Mutations in a minibinder against a DUF2141 domain-containing protein

The target was a DUF2141 domain-containing protein from Bacteroidota.

Target sequence: MKQVVFVMMLGLMLVQSTMGQKKLEIVVSDLISDNGKVKLELRNNLDSVVRSFDLTIEHKVSRVKLDLLPLGTYFINYFHDANNNKKFDTNFLGIPQEGYGFSNNPEAKFGPPPMEKLLFKVGSDTTIVLKTYYW

Starting binder sequence: MSKEERRQMVKEKLREVRRTKRILMAREKRLKKEAPGSEELRETEAILHIVIGQDLHLWMQLPFN

The predicted pose of the binder on its target:
């Protein structure tokens, strides 16, 4: 009787541990070239940085897998640093000249969407495909 | 300049751009009702496109700075 309870309690503790953390795959698509890197930030719903990445590009796609991500609500923004200067480049009028994107794939026609439009929940292992836009 | 000083300069510029954006959006709304097809509306829309692009650029800088 004590052995069965101990095993059941251990099984419950293991289930609770794995339920608290998930895997996230992020796929950045529609890049115009393999040049440079994708600079990507994952933030939580308090606007705190959770992860930052400088991602290589192969066949106009950039990928990253995250393990041990706490259950929660997050958002993503990124840009394609095509000339590897670590900046989101503009022309002389301040108009973006490089690809960019956000979680939930808004076109951002009226500027940066409010955070609530960008938020996504991590409740299970998830793959997110992001679309790259140009202004 | 330090990272914090640059971040504060970006925030100040973003506030200025967003004020201009609001003014232009209000002008666009009025012109769509009062002067559809006008040159003034076309000019307002062209400037607004630039200012919205500046908003996006400045906003994107904050996470990486």
């Amino acid at each position: 009787m004590k052995q069965v309870v101990f095993v059941m309690m251990l099984g419950l503790m293991l289930v609770q541990s794995t339920m608290g953390q998930k895997k996230l795959e992020i796929v950045v698509s529609d890049l115009i070239s393999d040049n440079g890197k994708v600079k990507l930030e994952l933030r939580n719903n308090l606007d705190s940085v959770v992860r930052s990445f400088d991602l290589t590009i192969e066949h106009k796609v950039s990928r990253v897998k995250l393990d041990l991500l706490p259950l929660g609500t997050y958002f993503i923004n990124y840009f394609h640093d095509a000339n590897n200067n670590k900046k989101f480049d503009t022309n002389f009028l301040g108009i973006p000249q490089e690809g960019y994107g956000f979680s939930n794939n808004p076109e951002a026609k009226f500027g940066p969407p409010p955070m609530e439009k960008l938020l996504f929940k991590v409740g299970s292992d998830t793959t997110i495909v992001l679309k790259t836009y140009y202004w | 300049m330090s990272k914090e000083e640059r971040r504060q300069m970006v925030k100040e510029k973003l506030r200025e751009v967003r004020r201009t954006k609001r003014i232009l959006m209000a002008r666009e709304k009025r012109l769509k009702k009062e002067a559809p097809g006008s040159e003034e509306l076309r000019e307002t829309e062209a400037i607004l496109h630039i200012v919205i692009g500046q908003d996006l650029h400045l906003w994107m800088q904050l996470p990486f700075n």

Nothing was measured at the bench, and all structures and outcomes below are computational predictions.

Trial 1. G53A added a methyl group in the binder's second helix, where Gly53 had only grazed the target's Gly94, Pro96 and Trp135. Predicted affinity was about that of the starting design, and the mutation was set aside. Ala53 rested against target Ile95 and Trp135, and binder Leu56 also reached Trp135, but binder His49 lost its backbone hydrogen bond to that tryptophan. These changes may have cancelled out.

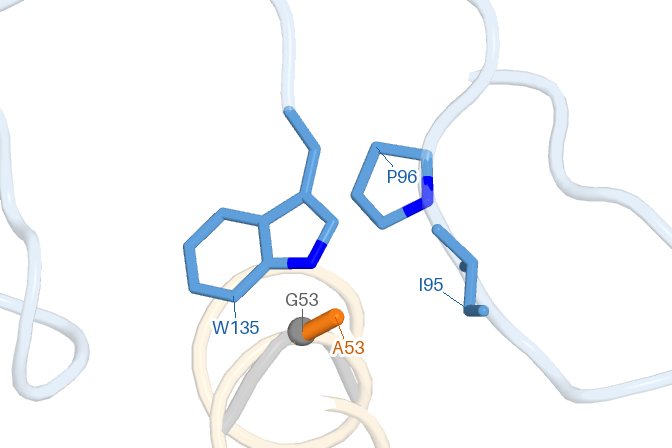
G53A beside target Ile95, Pro96 and Trp135, with the old side chain gray, the new one orange and target residues blue. These views use one predicted model apiece and draw its polar contacts as dashes; the text follows the consensus of the predictions, so the two can differ.

Trial 2. K21E and M60T were made together. Lys21, in the first helix, had hydrogen-bonded to the backbone of target Phe110, while Met60, in the second, had lain against target Asn77, Tyr78, Phe88 and Phe102. With both mutations, the modelled complex weakened greatly, and they were discarded. No reliable binding arrangement emerged. A short, polar threonine probably could not fill methionine's aromatic pocket, though the charge reversal could also have contributed.

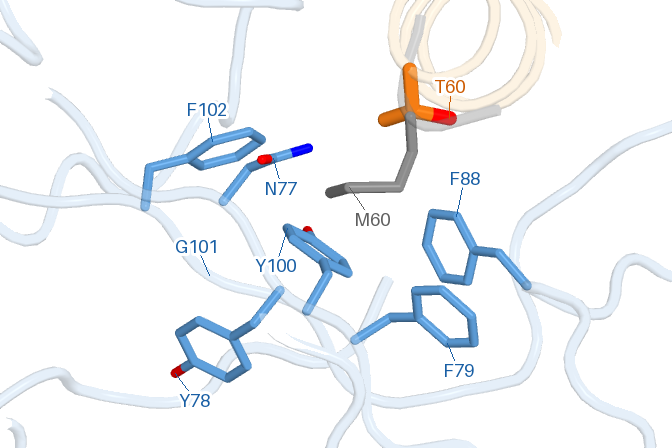
M60T with target Asn77, Tyr78, Phe88 and Phe102.

Trial 3. I52V shortened a second-helix side chain that had leaned on target Phe110 and Trp135. Predicted binding afterward was weaker, so Ile52 stayed. Valine still touched both rings, but its shorter reach may have covered them less fully.

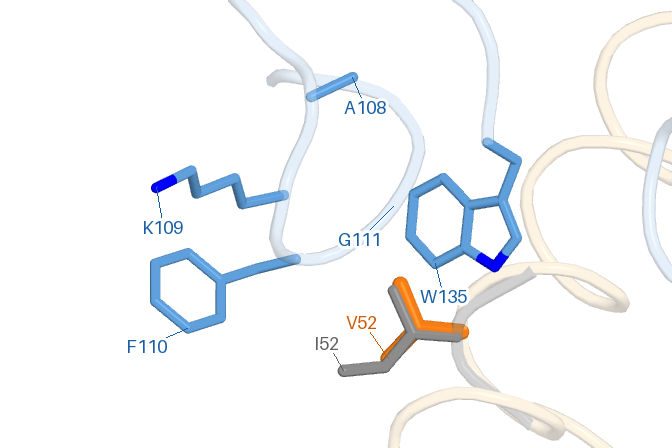
I52V with target Phe110 and Trp135.

Trial 4. R18K exchanged positive residues in the first helix, where Arg18 had just brushed target Pro112. The computed result suggested no real difference in affinity, and Arg18 was retained. Lysine made the same faint contact, consistent with a peripheral position.

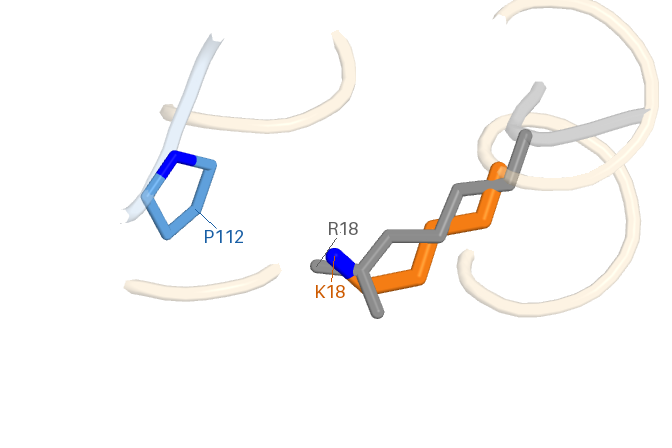
R18K near target Pro112.

Trial 5. Q61E placed a negative charge late in the second helix, where Gln61 had had no consistent target partner. The predicted effect was a tighter hold, and this became the best design so far. Glu61 formed a hydrogen bond to the backbone of target Phe88. A carboxylate is a strong acceptor for a backbone NH, which plausibly explained the gain.

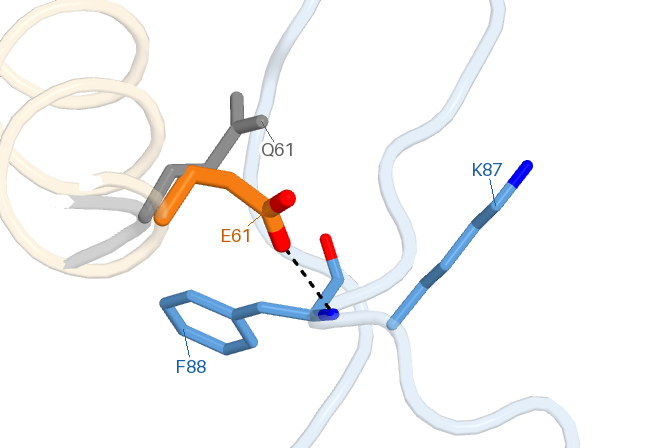
Q61E with target Lys87 and Phe88.

Trial 6. G53W put the largest side chain in place of the glycine that skimmed target Gly94, Pro96 and Trp135. With it present, the binder's hold was expected to loosen drastically, and it was rejected. The binder could no longer be placed with confidence. Since alanine had fitted, the likely cause was too little room for an indole ring.

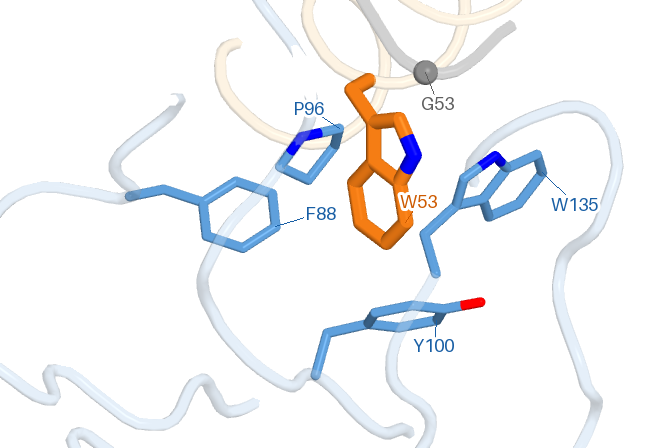
G53W among target Phe88, Pro96, Tyr100 and Trp135.

Trial 7. I52Y introduced an aromatic ring where isoleucine had met target Phe110 and Trp135. Predicted affinity improved over the best design so far, and Tyr52 was carried forward alongside Glu61. Tyrosine kept both partners, and binder Leu56 gained contact with target Gly111 and Trp135, although binder Lys21 lost its hydrogen bond to Phe110. The longer side chain probably fitted this patch more fully.

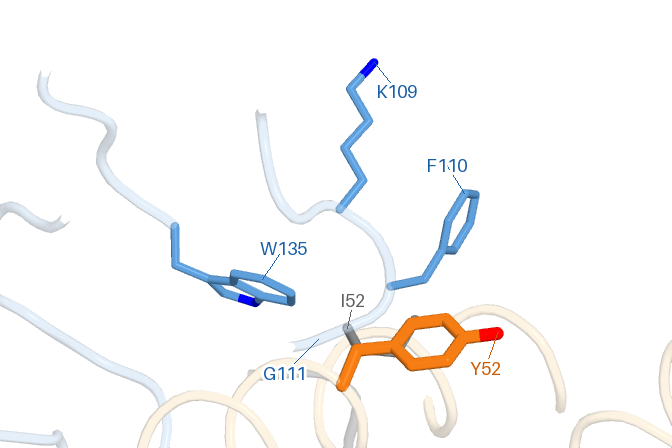
I52Y with target Phe110, Gly111 and Trp135.

Trial 8. Y52L and L56I altered neighboring turns of the second helix. Tyr52 had lain against target Phe110 and Trp135, and Leu56 against Tyr100, Phe102, Gly111, Pro112 and Trp135. The pair weakened the computed complex and was dropped. Leu52 kept tyrosine's partners, while Ile56 left Phe102 and picked up Phe88 and Pro96. Binder Glu61 lost its hydrogen bond, although Lys21 regained its own and the Pro63 backbone bonded to target Arg43. Isoleucine's branching near the backbone may have shifted the helix, but the mutations' effects could not be separated.

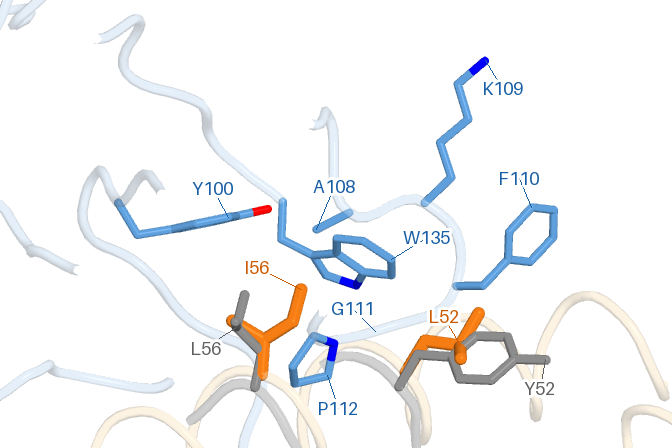
L56I and Y52L with target Tyr100, Phe110, Pro112 and Trp135.

Trial 9. H49F and L56F placed phenyl rings in the second helix. His49 had touched target Trp135 and hydrogen-bonded to it through both backbone and side chain, while Leu56 had sat among Tyr100, Phe102, Gly111, Pro112 and Trp135. Modelled binding was far weaker, and neither mutation was kept. There was no trustworthy complex to inspect. Crowding at the enclosed position 56 seemed plausible, though losing histidine's polar ring might also have mattered.

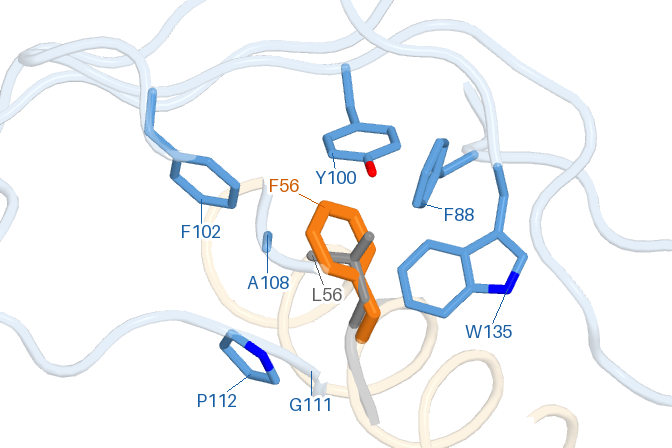
L56F among target Tyr100, Phe102, Pro112 and Trp135.

Trial 10. K21E was tried alone, with Lys21 by now only glancing off target Phe110. The prediction pointed to essentially unchanged affinity, and the lysine stayed. Glu21 found no lasting target contact. This tolerance cast suspicion on M60T in trial 2, with the caveat that Lys21 had still had a hydrogen bond to lose then.

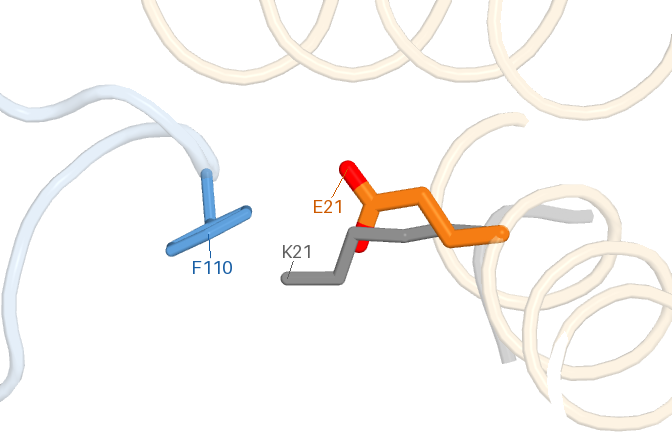
K21E near target Phe110.

Trial 11. D55E lengthened an acidic second-helix residue that had rested on target Pro112. The modelled hold was neither tighter nor looser, so Asp55 remained. Glutamate met the same proline, and its extra methylene apparently reached nothing useful.

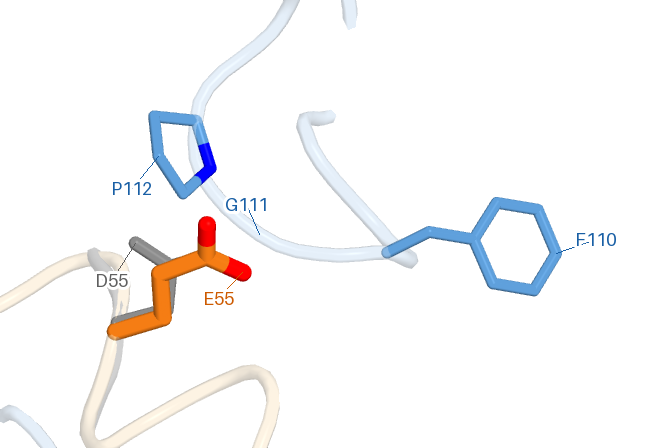
D55E with target Phe110, Gly111 and Pro112.

Trial 12. H49Y and W59V were combined in the second helix. His49 had been hydrogen-bonded to target Trp135, and Trp59 had spread across Phe75, Asn77, Phe102 and Pro112. With these in place, the hold was predicted to loosen, and both were abandoned. Tyr49 kept the backbone bond and its contact with Trp135 but lacked the side-chain bond, while Val59 reached only Pro112. Binder Leu56 gained target Phe88, and His57 lost Pro96. Removing tryptophan's broad surface looked the likelier cause, though neither mutation was tested alone.

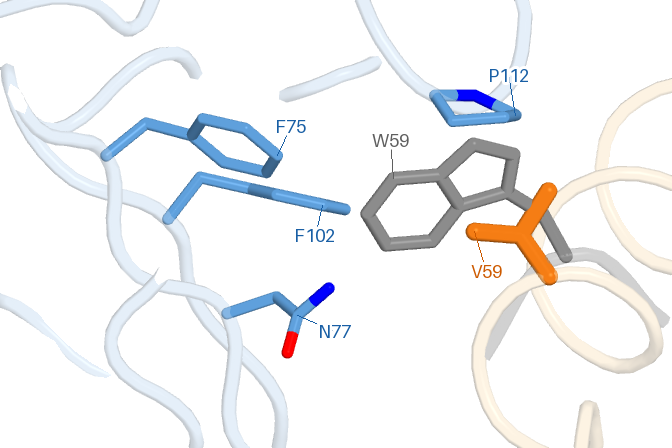
W59V with target Phe75, Asn77, Phe102 and Pro112.

Trial 13. G53A was paired with P63R. Gly53 had been in light contact with target Gly94, Pro96 and Trp135, and Pro63, at the end of the second helix, had touched target Arg43. Computed affinity rose, and both mutations joined the best design so far. Ala53 nestled against Ile95 and Trp135. Arg63 formed a salt bridge with target Asp47 while lying against the like-charged Arg43. Binder Asn65 gained a hydrogen bond to the backbone of target Lys86, whereas Ile50 lost Leu93 and Met60 lost Asn77. Because G53A alone had been neutral in the starting design, the salt bridge was a likely contributor, although the mutations may have cooperated.

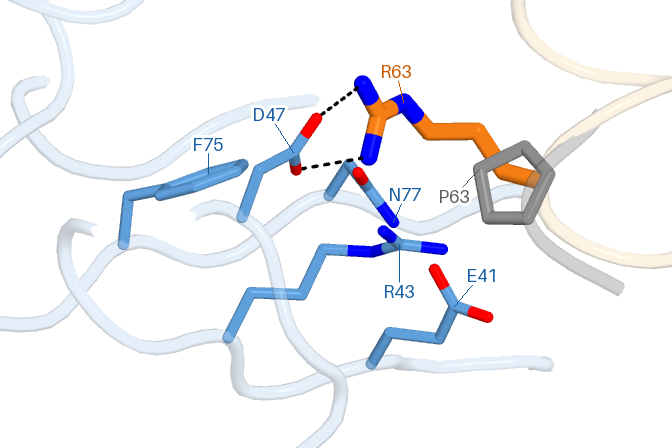
P63R with target Glu41, Arg43 and Asp47.

Trial 14. Y52Q replaced the ring lying against target Phe110 and Trp135 with a flexible amide. The modelled complex held about as before, and Tyr52 was kept. Gln52 touched both aromatics, and binder Lys21 recovered its hydrogen bond to Phe110. A ring was therefore apparently unnecessary. Reach may have mattered more, since tyrosine and glutamine both extend beyond isoleucine and valine, or the restored bond may have compensated.

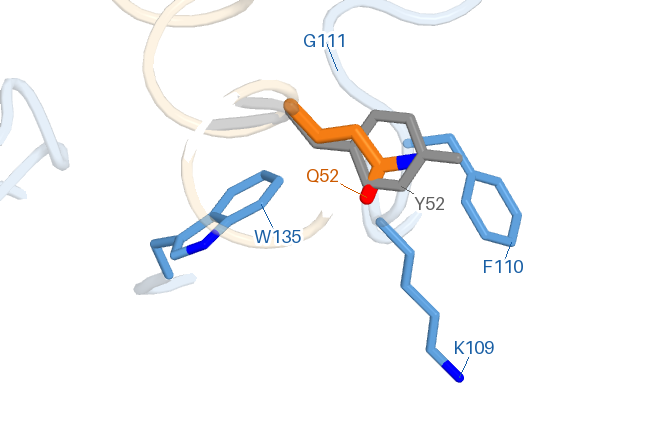
Y52Q with target Phe110 and Trp135.

Trial 15. H49R replaced the histidine that touched and hydrogen-bonded to target Trp135. Predicted binding was much the same, and the mutation was not adopted. Arg49 lost those bonds and hardly reached the tryptophan. The contacts did not explain this tolerance, which suggested that His49 mattered less than it appeared to.

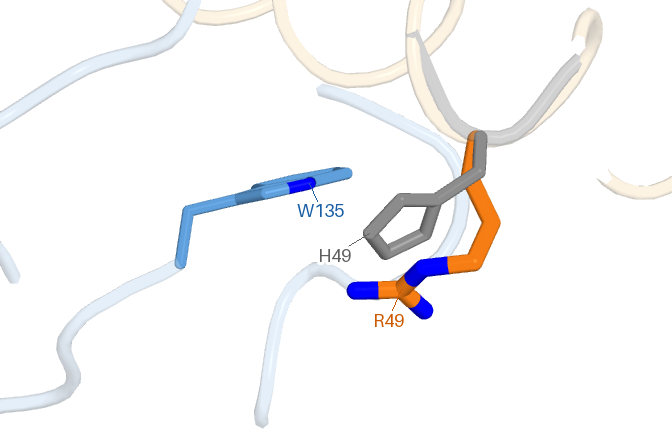
H49R beside target Trp135.

Trial 16. K21R and D55E conserved the charges of Lys21, which brushed target Phe110, and Asp55, which rested on Pro112. The model indicated probably no real change in affinity, and neither was carried forward. Arg21 had no stable partner, and Glu55 stayed on Pro112. The backbone of binder Arg63 gained a hydrogen bond to target Arg43, while Leu56 lost Gly111 and Met60 lost Phe79. Both mutated positions again seemed permissive.

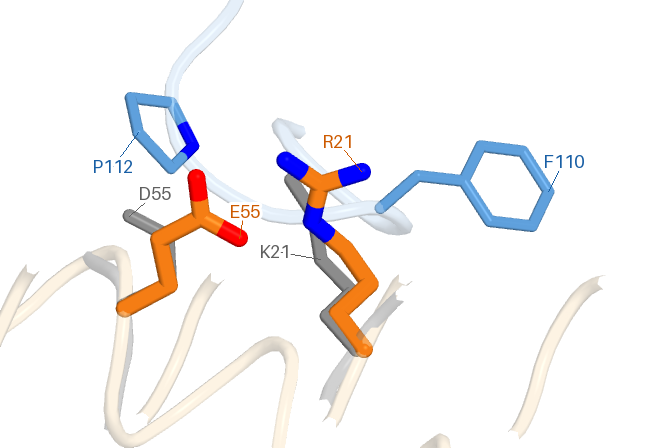
D55E and K21R with target Phe110 and Pro112.

Trial 17. F64G removed the ring at the end of the second helix that had covered target Lys39, Leu40, Glu41, Asn77 and Phe79. The predicted hold was looser, and Phe64 stayed. Glycine merely grazed Glu41. Binder Met60 also lost Tyr78 and Phe102, and Asn65 lost its bond to Lys86, although Lys21 regained its bond to Phe110. The ring probably anchored this end of the helix on the target's strands.

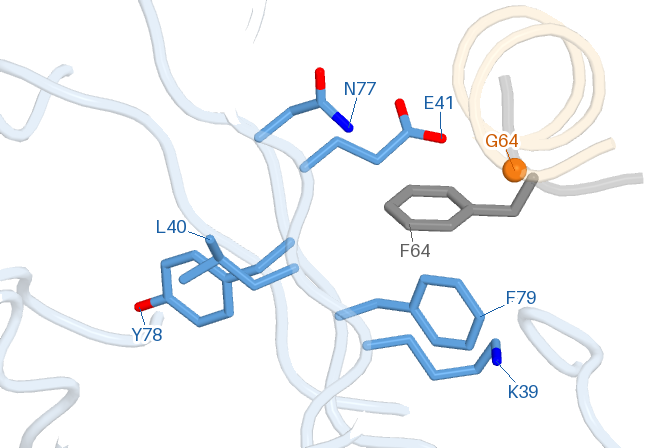
F64G over target Lys39, Leu40, Glu41, Asn77 and Phe79.

The best design overall came from trial 13 and carried I52Y, G53A, Q61E and P63R. It was predicted to bind far better than the starting design, with a confidently modelled interface.

Final binder sequence: MSKEERRQMVKEKLREVRRTKRILMAREKRLKKEAPGSEELRETEAILHIVYAQDLHLWMELRFN

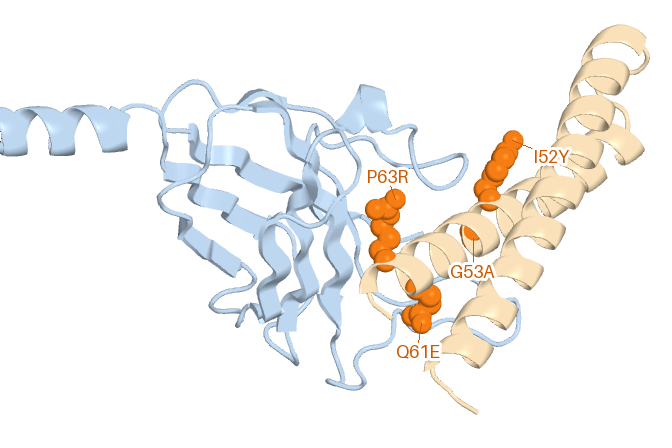
The whole final complex, with the target pale blue, the binder pale orange and side chains that differ from the start as orange spheres.

Overall, the predictions favored a second helix that laid well-fitted hydrophobic side chains on the target's aromatic surface. Binder Phe64 covered the strands around target Phe79, Met60 sat against Phe88 and Phe102, Trp59 spanned Phe102 and Pro112, and Leu56 fitted between Tyr100 and Trp135, though positions 56, 59 and 60 were changed only in paired mutations. Position 52 favored a long side chain, tyrosine or glutamine, against target Phe110 and Trp135, while position 53 suited glycine or alanine.

Around this core, the predictions favored glutamate at binder position 61 for the backbone of target Phe88 and, alongside Ala53, arginine at 63 for target Asp47. Binder Gln54 and His57 also hydrogen-bonded to the target's loop backbone but were never varied, and positions 18, 21, 49 and 55 tolerated at least some substitutions. The predictions argued against bulk at 53, shortening 52 to valine and removing the ring at 64, and less certainly against reshaping Leu56 or shrinking Trp59 or Met60.